# A minibinder against a bacterial DM2 domain-containing protein

The target was a bacterial DM2 domain-containing protein.

Target sequence: MATKKKTAGRKKSAKKTAKRPAARKKAAKKATKKSSGKKRAPNPAFMRPLQPSAKLAAVIGNSPMPRTQVISKLWAYIKRNGLQDAKNRRAINADEKLRPLFNNRSQVTMFDLAKIANQNLS

Starting binder: QEEEEVIWDEEDIEDILEFTRAWLRAMAEELYEEYKRNPSEETKEAVEYFYENREEFFEYAKSEVEEKVEEQEEQ

This is the structural model for those sequences.
């Protein structure tokens, strides 16, 4: 009675572990499809297009866009113009376009920039 | 032609993700401050909704960055 339970449980686990890479790859492909479906839409409040203010639009454009695109466009601008501080990667130096957005500060942190950008989206 | 030809390296990936985390922190602070200024079911739900969904947003933003870098490497 007890022997049958142990034998069945151990064999299934051991055999399936040894052969799982192939069967798991098939299951992983199906799970990947479900993950792609899960990825299709984060919460709509996070993906709602937002209108940049005039100050922010001077940097990233006037089109409404989700926050992920604002983040991407801001970073592309910073990188393209070499505005990341050489000594502190988390500090952003203002150029002529960023200066009004930074309220005439010459440098802000990434966190300050995030707060500024969020306050300049509606 | 000016802002769209940026090539991102591995340091950029980490910096963009750090910026994304900072953005989520700033959003959380603003939502909580609005709830404190105007306590209501709507402002409370906004805070709760954000908290429950911020990780999915981060993972989505991360996947977009990784896709862009993969596109760069194929070009």
């Amino acid at each position: 009675m007890a022997t049958k339970k142990k034998t069945a449980g151990r064999k299934k686990s051991a055999k399936k572990t040894a052969k799982r890479p192939a069967a798991r790859k098939k299951a992983a492909k199906k799970a990947t499809k479900k993950s792609s479906g899960k990825k299709r839409a984060p919460n709509p409040a996070f993906m709602r297009p937002l209108q940049p203010s005039a100050k922010l639009a001077a940097v990233i454009g006037n089109s409404p866009m989700p926050r992920t695109q604002v983040i991407s466009k801001l970073w592309a601008y910073i990188k393209r113009n070499g505005l990341q501080d050489a000594k502190n990667r988390r500090a952003i130096n203002a150029d002529e376009k960023l200066r009004p957005l930074f309220n005439n500060r010459s440098q802000v942190t990434m966190f300050d920039l995030a707060k500024i950008a969020n306050q300049n989206l509606s | 032609q000016e802002e769209e030809e940026v090539i991102w390296d591995e340091e950029d990936i980490e910096d963009i993700l750090e910026f994304t985390r900072a953005w989520l922190r700033a959003m959380a602070e603003e939502l909580y401050e609005e709830y404190k200024r105007n306590p209501s079911e709507e402002t409370k739900e906004a805070v709760e909704y954000f908290y429950e969904n911020r990780e999915e947003f981060f993972e989505y933003a991360k996947s977009e960055v990784e896709e862009k870098v993969e596109e760069q490497e194929e070009q």

All structures and effects on binding were computed rather than measured.

## The binder's helices and the target surface around Ile71 and Trp75

A quick pass on the first trial, E11I+D12Q+F19Y+S63G, predicted much weaker binding than for the starting design, our initial template. The binder lost salt bridges to target Arg89 and Lys79 and a hydrogen bond to Lys39. Its Phe19 had nestled against target Ile71, Leu74, Met110, Leu113 and Ala114, whereas tyrosine met Ile71, Trp75 and Met110 in a shifted pose. A hydroxyl may suit this greasy patch poorly, though any of the mutations could have contributed.

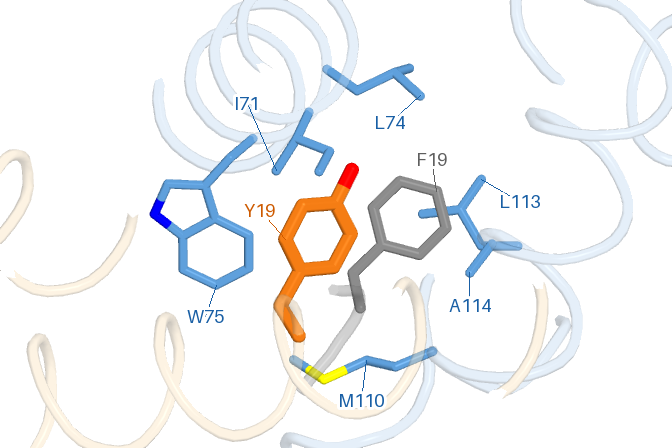
F19Y near target Ile71, Leu74, Trp75 and Met110, with the old side chain gray, the new one orange and target residues blue. Here and below, any dashes link polar atoms that lie close in one sampled model; a bond that most other predictions lack is treated as absent in the text.

The computed verdict on E5A+R25K+F50W+E64P was a large setback. Binder Lys25 and Trp50 kept their predecessors' partners, target Phe111 and Phe46, but Pro64 gave up a hydrogen bond to target Thr68. Proline cannot donate a backbone hydrogen bond and may have distorted the binder's second helix; the pose did move.

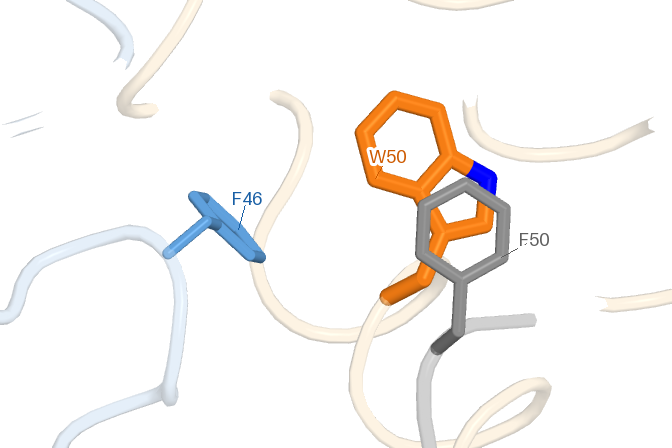
F50W beside target Phe46.

With I16M+A26P, predicted affinity fell sharply. Binder Met16 added contact with target Ser72, and Pro26 reached target Asn118 while staying on Ala114 and Lys115. These gains do not explain the drop, and I suspect the cost of proline within the first helix.

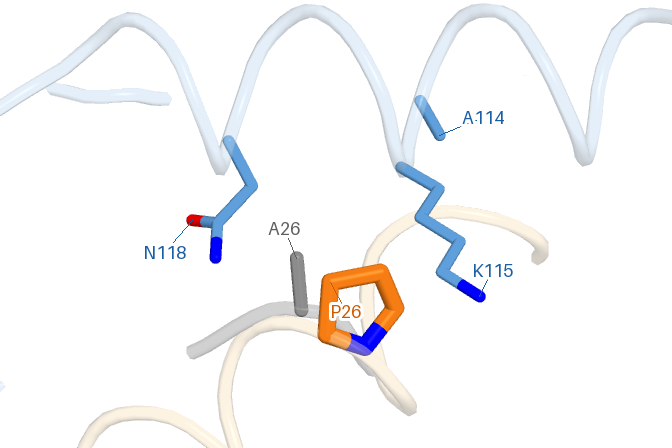
A26P near target Ala114, Lys115 and Asn118, with the old binder laid onto the new pose.

In our screen, E2R+E11K+M27F+E30V was predicted to weaken binding. Binder Phe27 extended beyond target Arg67 to Phe46 and Asn118, while positions 2 and 30 remained peripheral. Lys11, however, replaced the binder's salt bridge to target Arg89 with a pairing of positive side chains, a plausible penalty.

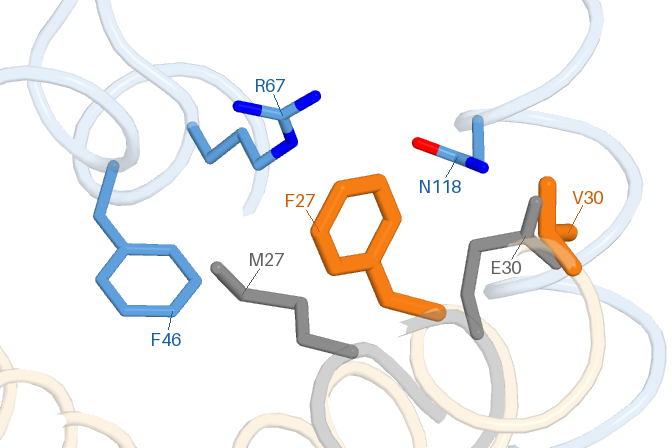
M27F+E30V with target Phe46, Arg67 and Asn118.

A first look at E11D+I16L+F19L+E30Y suggested a heavy loss in modelled binding. The binder's shorter Asp11 touched target Arg89 without a salt bridge. Its Leu16 picked up target Ile71, but its Leu19 let go of target Leu74 and Ala114 while gaining Trp75, perhaps filling that patch less well than an aromatic ring.

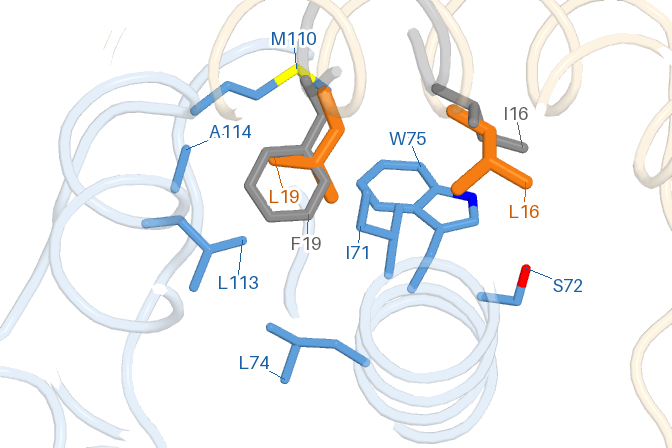
I16L+F19L among target Ile71, Leu74, Trp75 and Ala114.

D12Y+N53F came out as a neutral change in the predictions. Binder Tyr12 traded a salt bridge to target Lys79 and a hydrogen bond to Trp75 for packing against both and a hydrogen bond to the Ala76 backbone, possibly an even exchange. Binder position 53 stayed on target Phe46.

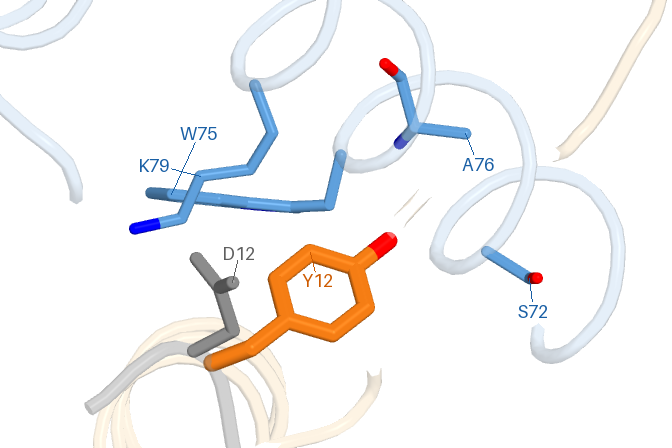
D12Y with target Trp75, Ala76 and Lys79.

## The target's Phe111 and Phe46 patches

With E29D+E64S, computed affinity stayed about where it was, and the starting design remained the template. Either acid at binder position 29 only grazed target Phe111. The hydrogen bond from binder Glu64 to target Thr68 disappeared, so it was probably dispensable.

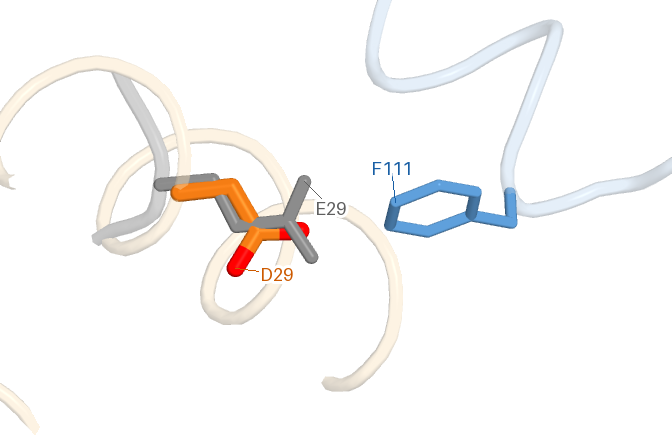
E29D beside target Phe111.

E2N+A26V+R54S+E59Q was predicted to strengthen binding and became the template. Binder Val26 kept alanine's contacts with target Ala114 and Lys115 and added Phe111 and Asn118, plausibly filling spare room with its methyl groups. Binder Ser54 settled against target Phe46, and binder Trp23 gained a hydrogen bond to target Asn118. The other two new residues made no lasting contact, but no mutation was tested alone.

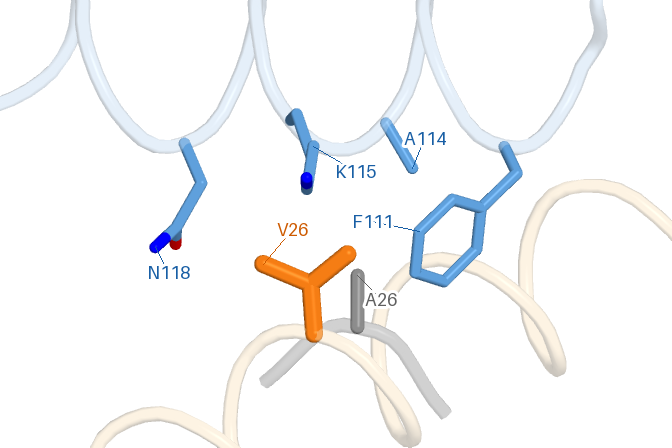
A26V among target Phe111, Ala114, Lys115 and Asn118.

A quick calculation on W8H+N53M pointed to much weaker binding. Trp8, in the binder's opening loop, had rested on target Ser72 and Trp75, and histidine held neither. Binder Met53 added target Asn43 to its Phe46 contact, so losing the large indole seems the likelier cause.

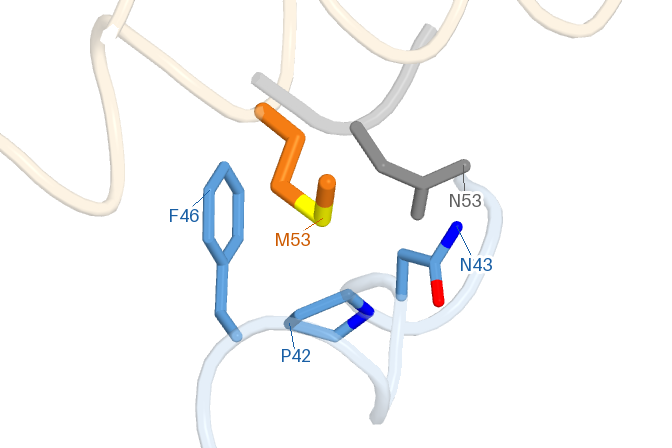
N53M near target Pro42, Asn43 and Phe46.

For V26L+N53L, the prediction was a setback. Binder Leu26 lost valine's contact with target Ala114, perhaps being too long to sit as closely. Binder Leu53 reached target Asn43, but neighboring Ser54 came away from the target's Phe46.

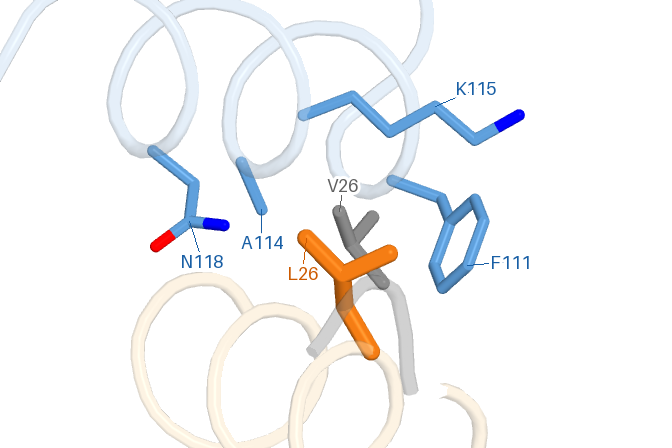
V26L among target Phe111, Ala114, Lys115 and Asn118.

With A22Y+R25P, expected affinity fell. Binder Tyr22 spanned target Met110 and Phe111, where alanine had met only Phe111. Binder Pro25, however, surrendered most of arginine's contact with that ring and may also have strained the helix.

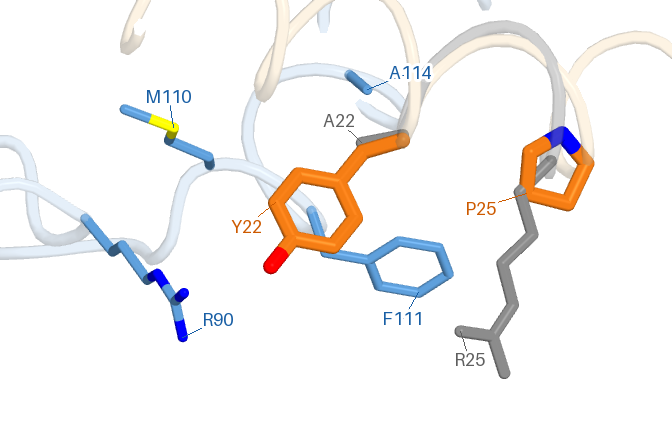
A22Y+R25P near target Met110 and Phe111.

Our screen predicted essentially unchanged binding for F57Y+E67V. Binder Tyr57 kept target Phe46, Met47 and Thr68 but lost Pro42, and binder Val67 dropped a salt bridge to target Lys39. Either these mattered little or the returning hydrogen bond from binder Glu64 to target Thr68 compensated.

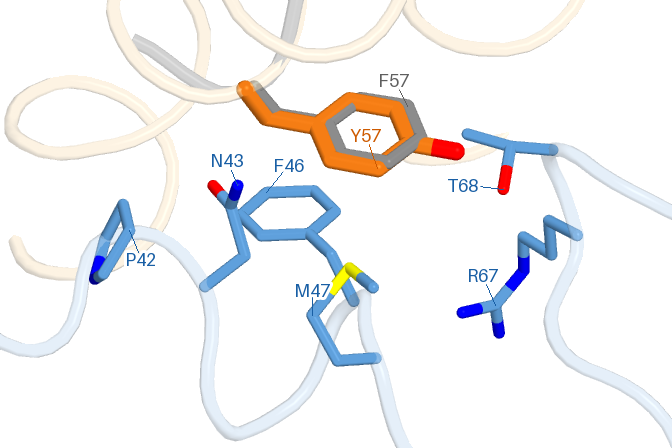
F57Y with target Pro42, Phe46, Met47 and Thr68.

## Around the target's Met110 and Arg67

On a quick pass, D15F+A22W looked neutral for predicted binding. Binder Phe15 replaced a hydrogen bond to target Gln84 and a salt bridge to Arg89 with packing against both and Arg90. Binder Trp22 covered target Met110 and Phe111. The broader packing may have offset the lost polar contacts.

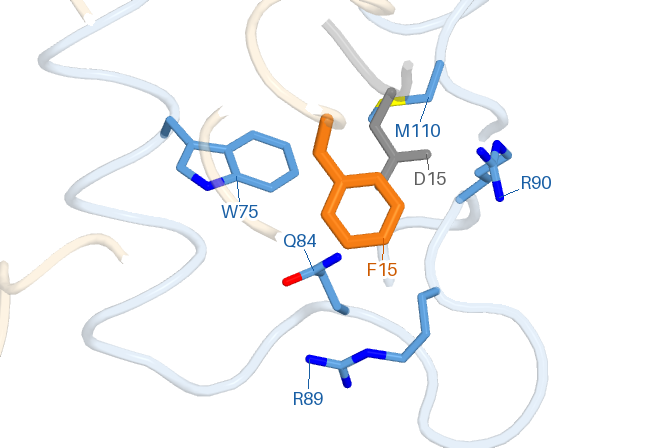
D15F among target Trp75, Gln84, Arg89, Arg90 and Met110.

A22M+Y49H amounted to a neutral change in the calculations, leaving the template as it was. Binder Met22 added target Met110, whereas His49 lost the tyrosine's packing and hydrogen bond with target Asn43. A gain and a loss may have cancelled.

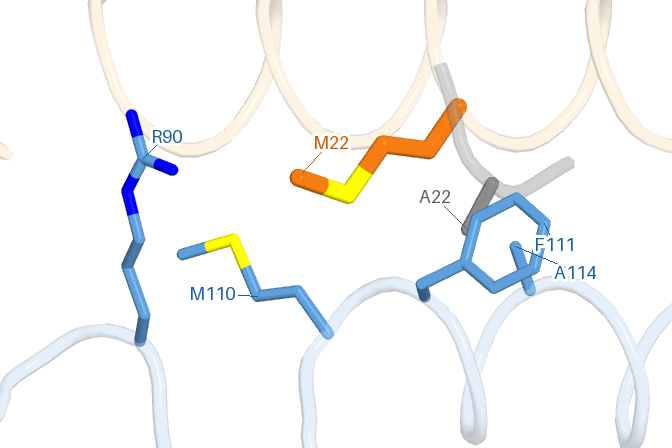
A22M near target Met110 and Phe111.

With D12M+W23K+F50L+E56W, modelled affinity dropped steeply. Binder Trp23 had lain against target Arg67, Val70, Ile71, Ala114, Ala117, Asn118 and Leu121. Lysine abandoned much of this largely hydrophobic pocket and brought a like charge close to Arg67, probably the main damage. The binder also lost its Asp12 salt bridge, and new contacts from its Trp56 to target Arg40, Ala41 and Pro42 did not rescue it.

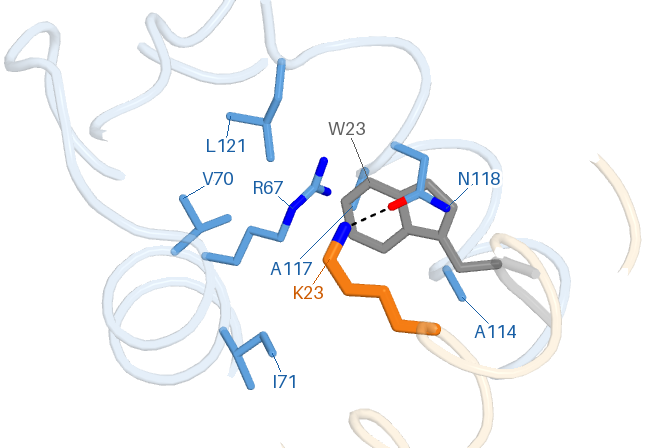
W23K among target Arg67, Val70, Ile71, Ala117 and Leu121.

## From the target's Phe111 to its Asn43 loop

E29M+K68R was predicted to tighten binding and became the template. Binder Met29 lay against target Phe111, which glutamate had only brushed, while binder Arg68 just reached target Ser72. A flexible nonpolar chain on an aromatic ring is the more appealing explanation, although the mutations were not separated.

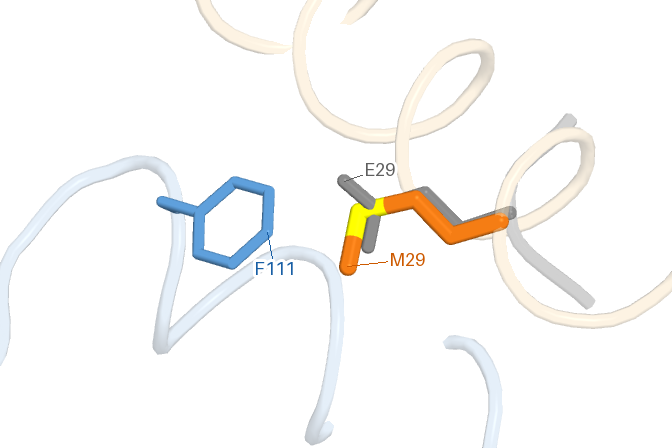
E29M beside target Phe111.

A look at F19Y+E56R+E70A+E74V indicated weaker computed binding. This time binder Tyr19 kept phenylalanine's contacts and hydrogen-bonded to the backbone of target Leu113, so lost packing there was not the explanation. Burying the hydroxyl may still have been costly, and E56R removed a salt bridge to target Arg40. Binder positions 70 and 74 stayed clear of the target.

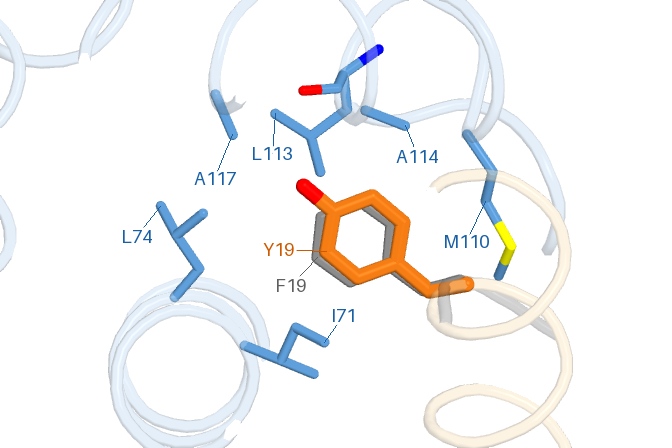
F19Y near target Ile71, Leu74 and Leu113, with the old binder laid onto the new pose.

The predicted result for A22L+Y49F was an improvement, and both mutations were kept. Binder Leu22 bridged target Met110 and Phe111, while Phe49 lost the hydrogen bond to target Asn43 but packed against it and Ala45. Tyrosine, tryptophan and methionine had also reached Met110 without a net gain, so leucine's shape or its partner mutation may have made the difference.

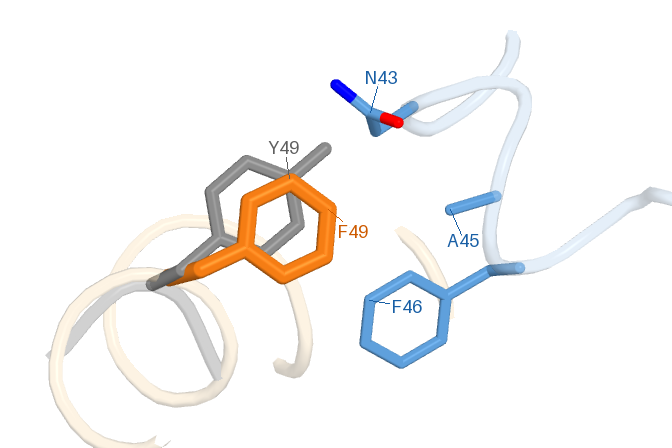
Y49F near target Asn43, Ala45 and Phe46, with the old binder laid onto the new pose.

## The whole interface

The best design carried E2N+A22L+A26V+E29M+Y49F+R54S+E59Q+K68R. It was predicted to bind far better than the starting design, with a confidently modelled interface.

Final binder: QNEEEVIWDEEDIEDILEFTRLWLRVMAMELYEEYKRNPSEETKEAVEFFYENSEEFFQYAKSEVEERVEEQEEQ

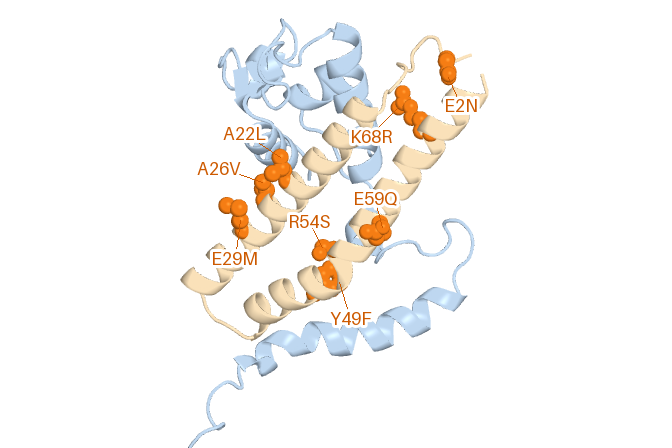
The final complex, with the target pale blue, the binder pale orange and side chains that differ from the start as orange spheres.

The predictions favored a binder whose first helix set Phe19 and Trp23 into the hydrophobic surface around target Ile71 and Ala114. Beside them, moderately sized nonpolar side chains, the binder's Leu22, Val26 and Met29, covered target Phe111. On the second helix, aromatics at positions 49, 50, 57 and 60 lined the target stretch from Pro42 to Met47. At the rim, binder Trp8 rested on target Ser72, and acids at binder positions 12, 15 and 18 paired with target Lys79, Arg89 and Arg90, though aromatics appeared tolerable at 12 and 15.

Because the mutations came in groups, the individual lessons are inferences. The predictions favored keeping the rings at binder positions 8, 19 and 23 unchanged, and avoiding prolines within the helices, leucine at position 26, and positive charges facing target Arg40, Arg67 or Arg89.